Recognition of a Sulfobacillus YkuS family protein by an antibody Fv

The site on this YkuS family protein from Sulfobacillus posed a mixed chemical problem. A strand offered backbone groups for hydrogen bonding, nonpolar side chains lay on and around it, and a nearby helix presented a cluster of arginines. An antibody covering this surface had to compensate for the water it displaced from polar, greasy and charged groups alike.

Target sequence: MTPKTIAVEDQLSPFEKALVDAGFRVIPLTEEALSQAQAIVVQGTDIHFLGMEDPMTLAPVINADGRTPADVVHEVERRLLRE

Starting antibody: VH: QVQLVQSGAEVKKPGSSVKVSCKASGGSLGLYIVGWVRQAPGQGLEWVGSVLASFGMVNYARKFQGRVTITADKSSNIAYMELTSLRFEDTAVYYCARGLDDFYIFGGVVIVIGLDVWGQGTTVTVSS VL: QSALTQPPSASGSPGQSVTISCTGTYNDAGFINFVSWYQQHAGKVPKLMIFEVDERPSGVPDRFSGSKSGNTASLTVSGLQAEDEADYYCSSALSPDNPLVFGGGTKLTVL

The two are predicted to dock like this:
């Protein structure tokens, strides 16, 4: 099975490492990443998504500000790996 | 911790415009959806539109398209809703509300999963 | 005539359970997963009680619960108390063109 791909605003942060440890593929949040990512983790940088995603794809956006890496992993799993 | 404080009540004539402000304290607006919801006397809640300033996204309910402008100023932490060409039926309490930490996007559209912090409301009365 | 249909009223006695329904026509079956519930006491601002069908914000007692079946989401208030008397609104996305809609509201009376 292909692991779910998470685009992360700060790919060298503890959040990136926690997501990799949980079994996710982590990529940097770039214009090209939005076509590959099933979820997006952000911390506070201005990011414009208009016209960059497949309009038929729902993507959760998780705000890492004020959260632990474990909390963010939990929210990603809850929204992507629901039974 | 986060509080939303709205501008004061307004009495307006038909055909005029109103601009309501919503100032956040105890947290930033930039990565949060700010939704505008109105409630006419004795009626239910009605979504007007939403802004997500850090993503440059704004969405309006179809009913208000062309008459409403929603903006946010990240540096002052204030969101605005301006409604033009006012009619008697625009008489309502207008709320701003901040979304949860997380949301969904679908193309250029923001999907709100909940509005958990509400402003006190701004009464707009449209009368002759 | 909201696209989310709620009964206009519901009632129960203290200690009983009451369920309020919210039925929508969803463009994508997964959009029911965006259902939220709000409580509004007379003269007060709305309060988020449930989001994403069955999640409770911090501070909301667990006697408030949510569920779904088909195109219908439900709010259940168990152990009904006098302070639960209020108006209750559901909300959800129905389509990308209709990303937030409120139901017409249900007036809950505690007998």
């Amino acid at each position: 099975m292909t692991p779910k791909t998470i685009a992360v605003e700060d790919q060298l942060s503890p959040f990136e490492k926690a997501l990799v440890d949980a079994g996710f593929r982590v990529i940097p949040l770039t214009e090209e990443a939005l076509s590959q990512a099933q979820a997006i983790v952000v911390q506070g940088t201005d990011i414009h998504f208009l016209g960059m995603e497949d309009p038929m794809t729902l993507a959760p956006v998780i705000n890492a500000d004020g959260r632990t890496p474990a909390d963010v992993v939990h929210e990603v799993e809850r929204r992507l790996l629901r039974e | 911790q986060v509080q939303l404080v709205q501008s004061g009540a307004e009495v307006k004539k038909p055909g005029s415009s109103v601009k309501v402000s919503c100032k956040a304290s105890g947290g930033s607006l930039g990565l949060y959806i700010v939704g505008w919801v109105r409630q006419a006397p004795g009626q239910g809640l009605e979504w007007v539109g939403s802004v997500l300033a850090s993503f440059g996204m704004v969405n309006y309910a179809r009913k208000f398209q062309g008459r409403v402008t929603i903006t946010a100023d990240k540096s002052s932490n204030i969101a605005y809703m301006e409604l033009t060409s006012l009619r008697f039926e625009d008489t309502a309490v207008y709320y701003c509300a901040r979304g949860l930490d997380d949301f969904y996007i679908f193309g250029g559209v923001v999907i709100v999963i909940g509005l958990d912090v509400w402003g006190q409301g701004t009464t707009v009365t449209v009368s002759s | 005539q909201s696209a989310l249909t709620q009964p206009p009223s519901a009632s129960g006695s203290p200690g009983q359970s009451v369920t309020i329904s919210c039925t929508g026509t969803y463009n994508d079956a997964g959009f029911i997963n965006f259902v939220s519930w709000y409580q509004q006491h007379a003269g007060k601002v709305p309060k988020l009680m449930i989001f994403e069908v069955d999640e409770r914000p911090s501070g909301v007692p667990d006697r408030f619960s949510g569920s779904k079946s088909g195109n219908t989401a439900s709010l259940t208030v168990s152990g009904l108390q006098a302070e639960d008397e209020a108006d209750y609104y559901c909300s959800s996305a129905l389509s990308p063109d209709n990303p937030l809609v409120f139901g017409g509201g249900t007036k809950l009376t505690v007998l």

Antibody residues are marked HC for the heavy chain or LC for the light chain and are numbered sequentially along each; unmarked residues belong to the target. All structures and effects on binding were computed, and none was tested by experiment. Each variant was compared with the parent sequence, meaning the best design at that point.

Variant 1. HC D102E lengthened a CDR-H3 aspartate that formed salt bridges with R67 and R79, hydrogen-bonded to the N63 backbone, and lay against I62 and near the like-charged E75. On this prediction, the change would make binding much weaker. No reliable bound arrangement emerged. Since the charge was preserved, the extra methylene may have displaced the carboxylate from its partners.

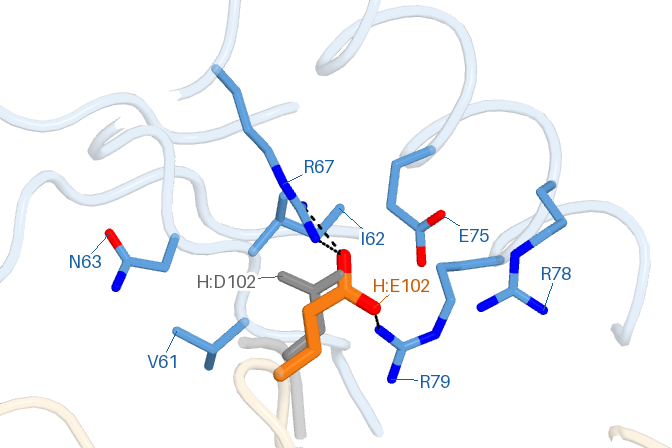
HC D102E is shown near I62, N63, R67 and R79, with the old side chain gray, the new one orange and target residues blue. Here and below, any dashes link polar atoms that lie close in one sampled model; the text counts only contacts that most of the models share.

Variant 2. HC M57I put a branched side chain in place of a CDR-H2 methionine that rested on F49. The variant was modeled as about as effective a binder as the parent sequence, which was retained. The isoleucine made no persistent contact with the target, suggesting that the methionine contact had contributed little.

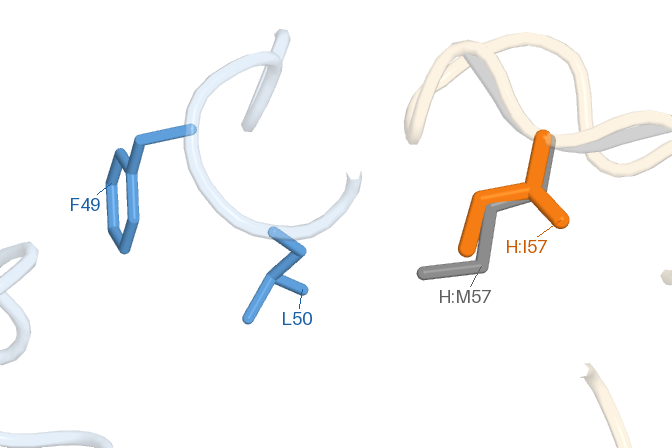
HC M57I is shown with target residues F49 and L50.

Variant 3. HC F103I removed the aromatic ring of a CDR-H3 residue that lay against V61 and shared a main-chain hydrogen bond with it. Should the antibody carry this change, its affinity would be expected to fall sharply. The complex could not be modeled with confidence. Loss of the flat ring, or branching next to the backbone, may have upset the pairing with the target strand.

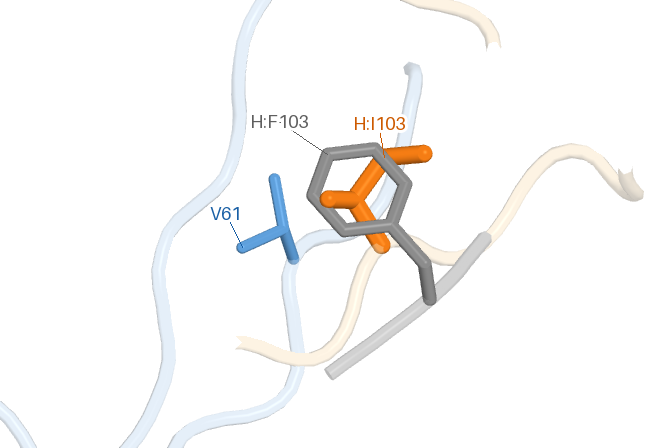
HC F103I is shown beside V61, with the variant superimposed on the pose of the parent sequence.

Variant 4. HC F106L shrank a CDR-H3 side chain that covered the loop residues M56, T57 and L58. In short, the prediction was little or no change in binding, and the parent sequence stood. Leucine still reached T57 and L58 but not M56, and LC F31 lost its contact with L58. An aromatic ring seemed dispensable here.

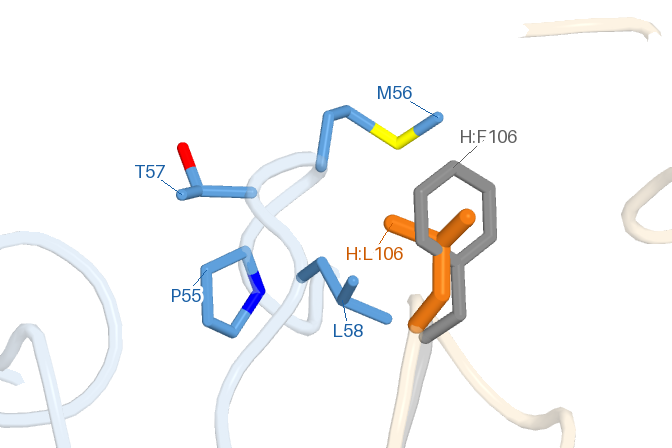
HC F106L is shown alongside P55, M56, T57 and L58.

Variant 5. HC residues were untouched in LC E52Q, which neutralized a CDR-L2 glutamate paired with the helical R78, R79 and R82. When this was tried, modeled binding dropped. Glutamine hydrogen-bonded to R79 and made a backbone hydrogen bond with R82, while packing was lost between LC F31 and L58 and between LC E55 and R78. Neutral hydrogen bonds were probably a poor substitute for a countercharge on so positive a surface.

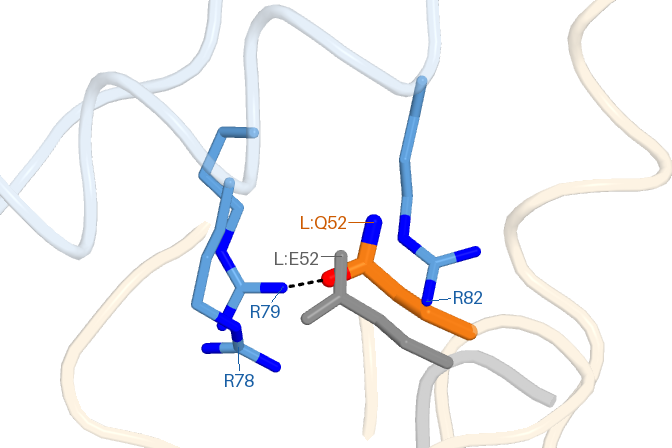
LC E52Q is shown with R78, R79 and R82.

Variant 6. HC I105L moved the branch point of a CDR-H3 residue that touched F49 and V61 and hydrogen-bonded to A59, backbone to backbone. By this prediction, binding would become much stronger, and the variant became the parent sequence. Leucine kept the A59 bond and the V61 contact, although F49 contact was absent from this model. The contacts did not explain the gain; one possibility was that branching farther from the backbone eased the fit against the strand.

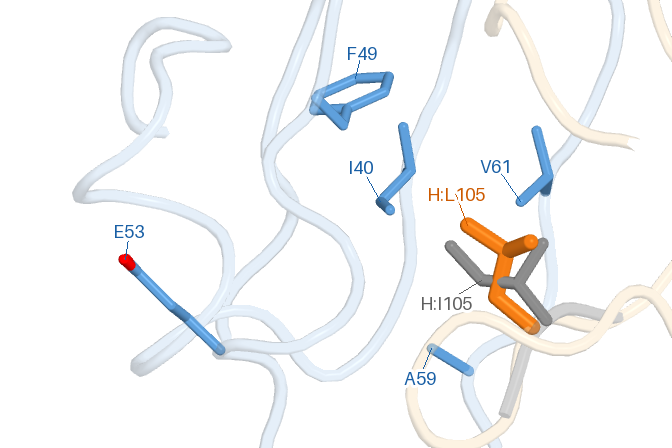
HC I105L is shown among I40, F49, A59 and V61.

Variant 7. LC E55D shortened a CDR-L2 glutamate that lay along R78 and formed a salt bridge with it. Relative to the new parent sequence, this was a far weaker predicted binder. Aspartate paired with R78 and R82 but no longer packed against R78. Elsewhere, HC L31 met N63, and HC Y104 exchanged its packing against R79 for a hydrogen bond. The lost packing may have mattered more than the added ion pair, though the size of the penalty was not obvious from the contacts.

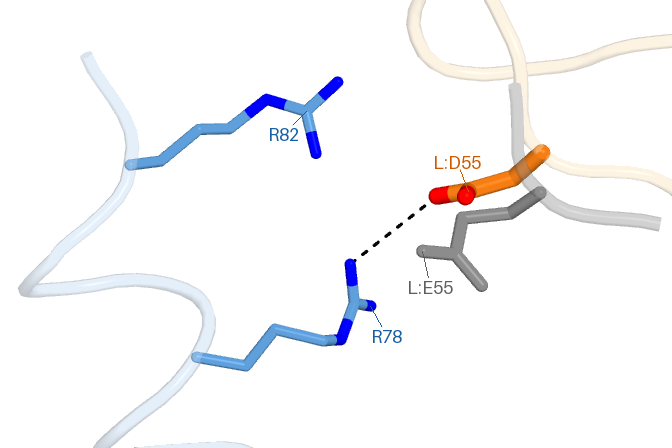
LC E55D is shown with R78 and R82.

Variant 8. HC S54I added nonpolar bulk to a CDR-H2 serine whose backbone hydrogen-bonded to that of I47. With this change, affinity would be expected to fall steeply. Isoleucine touched V42, G44 and I47, but the backbone bond disappeared, as did the HC K74 salt bridge to D46 and the packing of LC E55 against R78. New hydrogen bonds linked HC Y104 to R79 and the HC G107 backbone to that of P55. Such scattered differences suggested that the larger side chain had shifted the antibody on its target.

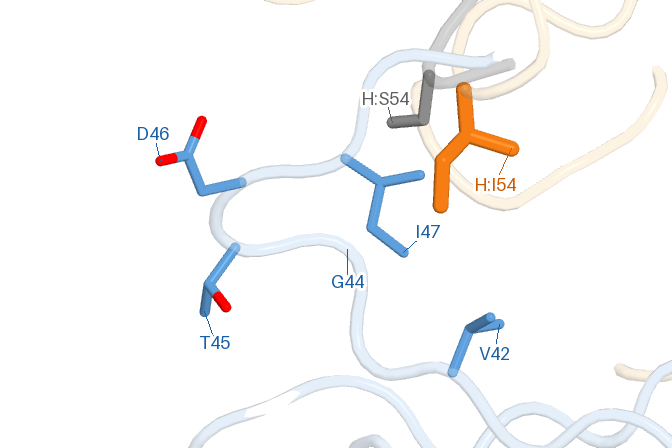
HC S54I is shown near V42, G44, D46 and I47.

Variant 9. HC D102S substituted a hydroxyl for the carboxylate that bridged R67 and R79, on the residue that also contacted I62 and the N63 backbone. The computed verdict, in brief, was much worse binding. Serine retained contact with I62 and hydrogen-bonded to R79, but the salt bridges and the N63 bond were gone. Together with the glutamate result, this implied that both charge and reach mattered.

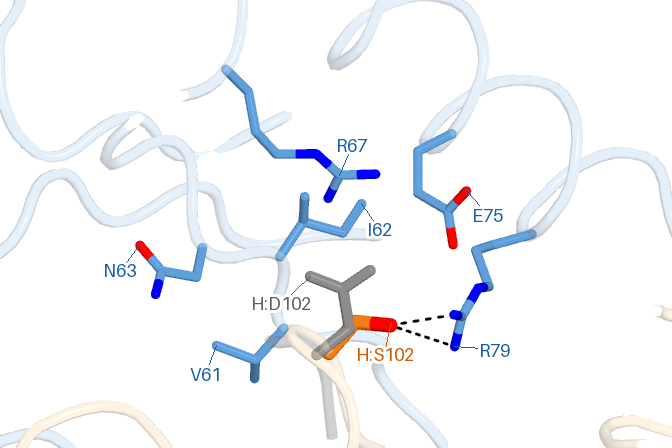
HC D102S is shown with I62, N63, R67 and R79.

Variant 10. LC E52W placed an indole where glutamate, in the current parent sequence, paired with R78 and R79. Binding declined in the model when this was tried. Tryptophan settled against R79, which lost its packing and salt bridge with HC D102, gained a salt bridge with LC E55, and hydrogen-bonded through its backbone to HC Y104. Aromatic rings can interact favorably with arginine, but as with glutamine, the missing negative charge probably cost more than the new contacts repaid.

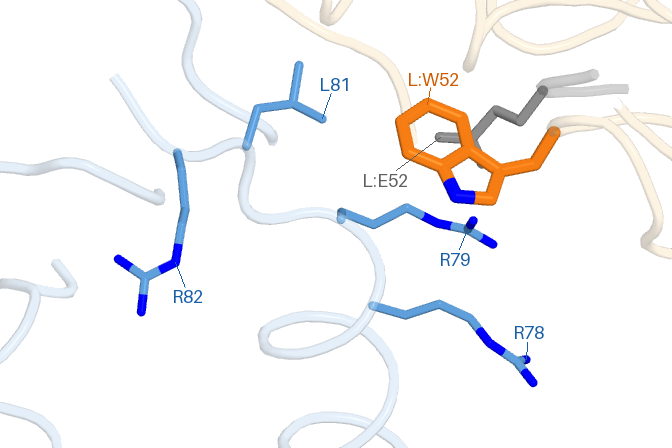
LC E52W is shown beside R78, R79, L81 and R82.

Variant 11. LC N33P introduced proline at a CDR-L1 asparagine that only grazed R82. On this prediction, the change would weaken binding. Proline had no lasting contact with the target, although LC D54 gained a salt bridge to R82. The contacts offered no clear cause; proline restricts the backbone and lacks an amide hydrogen, so it may have altered the loop.

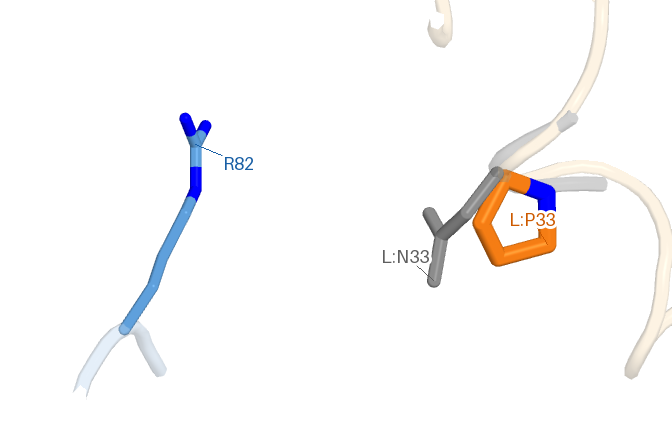
LC N33P is shown with target residue R82.

Variant 12. HC D101Q exchanged a CDR-H3 aspartate, salt-bridged to R67, for a longer, neutral amide. The variant was predicted to be a stronger binder than the parent sequence and replaced it, with HC I105L carried along. Glutamine hydrogen-bonded to the backbones of N63 and D65 and lay against N63 and R67. An amide can donate hydrogen bonds as well as accept them, which plausibly suited this loop better than another carboxylate next to HC D102.

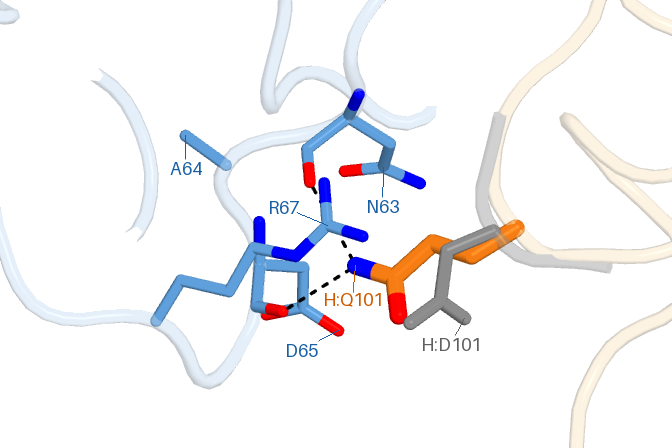
HC D101Q is shown with N63, A64, D65 and R67.

Variant 13. HC F106Y added a hydroxyl to the ring lying over M56, T57 and L58. Should the antibody carry it, predicted affinity would hold roughly steady, and the change was not kept. Tyrosine had the same partners, while HC L31 gained contact with V42 and HC F55 lost contact with F49. As the leucine variant had suggested, this loop appeared to accept different sizable side chains.

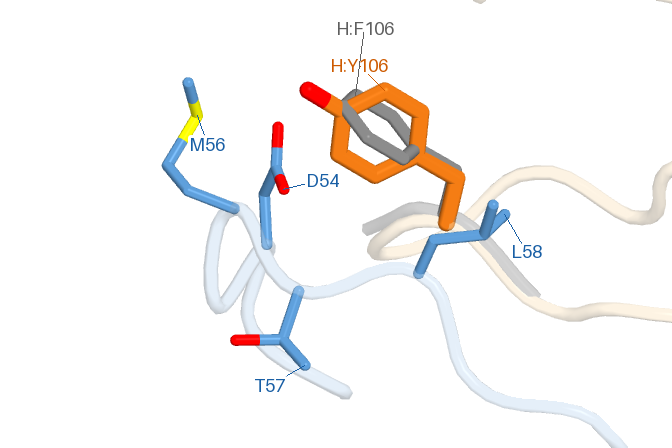
HC F106Y is shown alongside D54, M56, T57 and L58.

Variant 14. HC D102G deleted the side chain of the aspartate that engaged I62, R67, R79 and the N63 backbone. In short, much worse binding was predicted. The antibody could not be placed reliably on the target. Loss of the precisely positioned carboxylate was the likely cause, perhaps compounded by a more flexible loop.

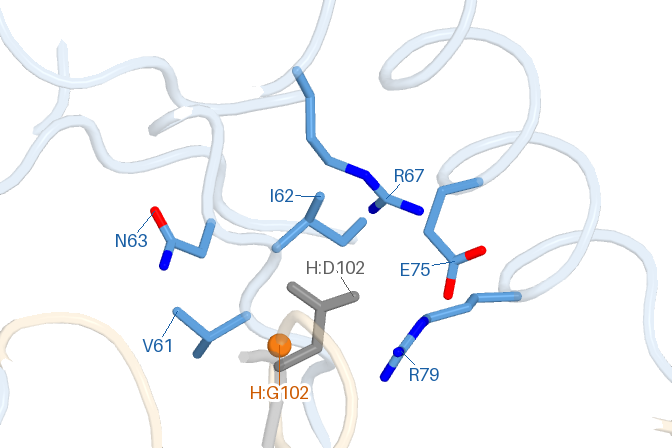
HC D102G is shown near I62, N63, R67 and R79.

Variant 15. LC D97E lengthened a CDR-L3 aspartate that had no consistent target contact. When it was tried, modeled binding stayed about level, and the parent sequence was kept. Glutamate likewise found no partner, presumably because the position lay outside the interface.

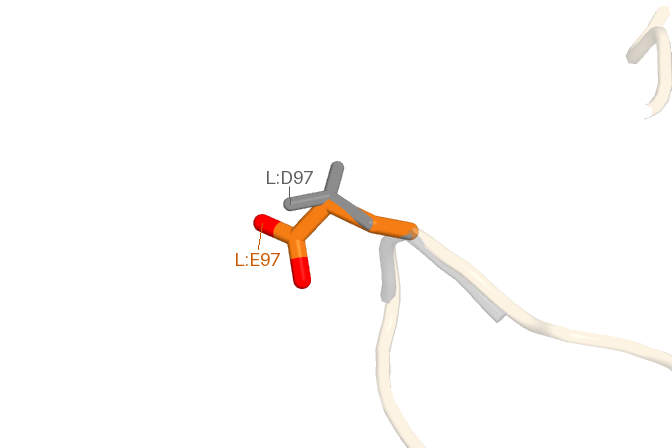
LC D97E is shown with no target residue near enough to be drawn.

The best design overall was variant 12, which combined HC I105L with HC D101Q. It was predicted to bind far better than the starting antibody, and its interface was modeled with confidence.

Final antibody: VH: QVQLVQSGAEVKKPGSSVKVSCKASGGSLGLYIVGWVRQAPGQGLEWVGSVLASFGMVNYARKFQGRVTITADKSSNIAYMELTSLRFEDTAVYYCARGLQDFYLFGGVVIVIGLDVWGQGTTVTVSS VL: QSALTQPPSASGSPGQSVTISCTGTYNDAGFINFVSWYQQHAGKVPKLMIFEVDERPSGVPDRFSGSKSGNTASLTVSGLQAEDEADYYCSSALSPDNPLVFGGGTKLTVL

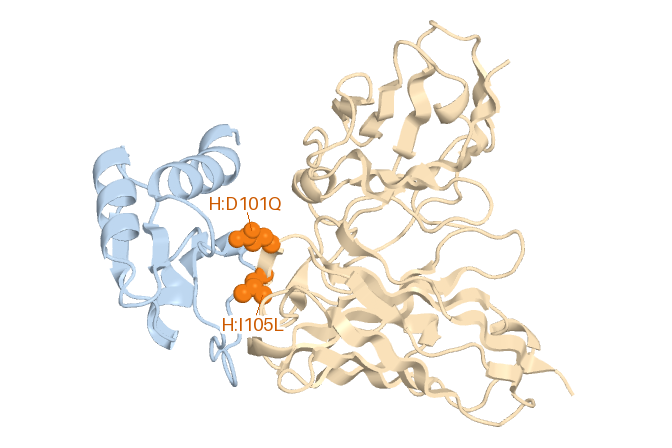
The final complex is shown with the target pale blue, the antibody pale orange, and the changed side chains, HC Q101 and HC L105, as orange spheres.

The predictions favored an interface built on CDR-H3, with main-chain hydrogen bonds to A59 and V61 in the target strand. Along that strand they preferred phenylalanine at HC 103 and leucine at HC 105, each over the beta-branched isoleucine; in the final model the leucine touched both F49 and V61. At the polar end, they favored glutamine at HC 101, facing the N63 and D65 backbones, and aspartate at HC 102, bridging R67 and R79. HC 106 accepted phenylalanine, leucine or tyrosine, while HC Y104 made broad contact but was never varied. Opposite the arginine-rich helix, glutamate was preferred at both LC 52 and LC 55, apparently for its charge at the former and its length at the latter. The predictions argued against lengthening or removing the HC 102 acid, neutralizing LC 52, shortening LC 55, placing a bulky branched residue at HC 54, or introducing proline at LC 33.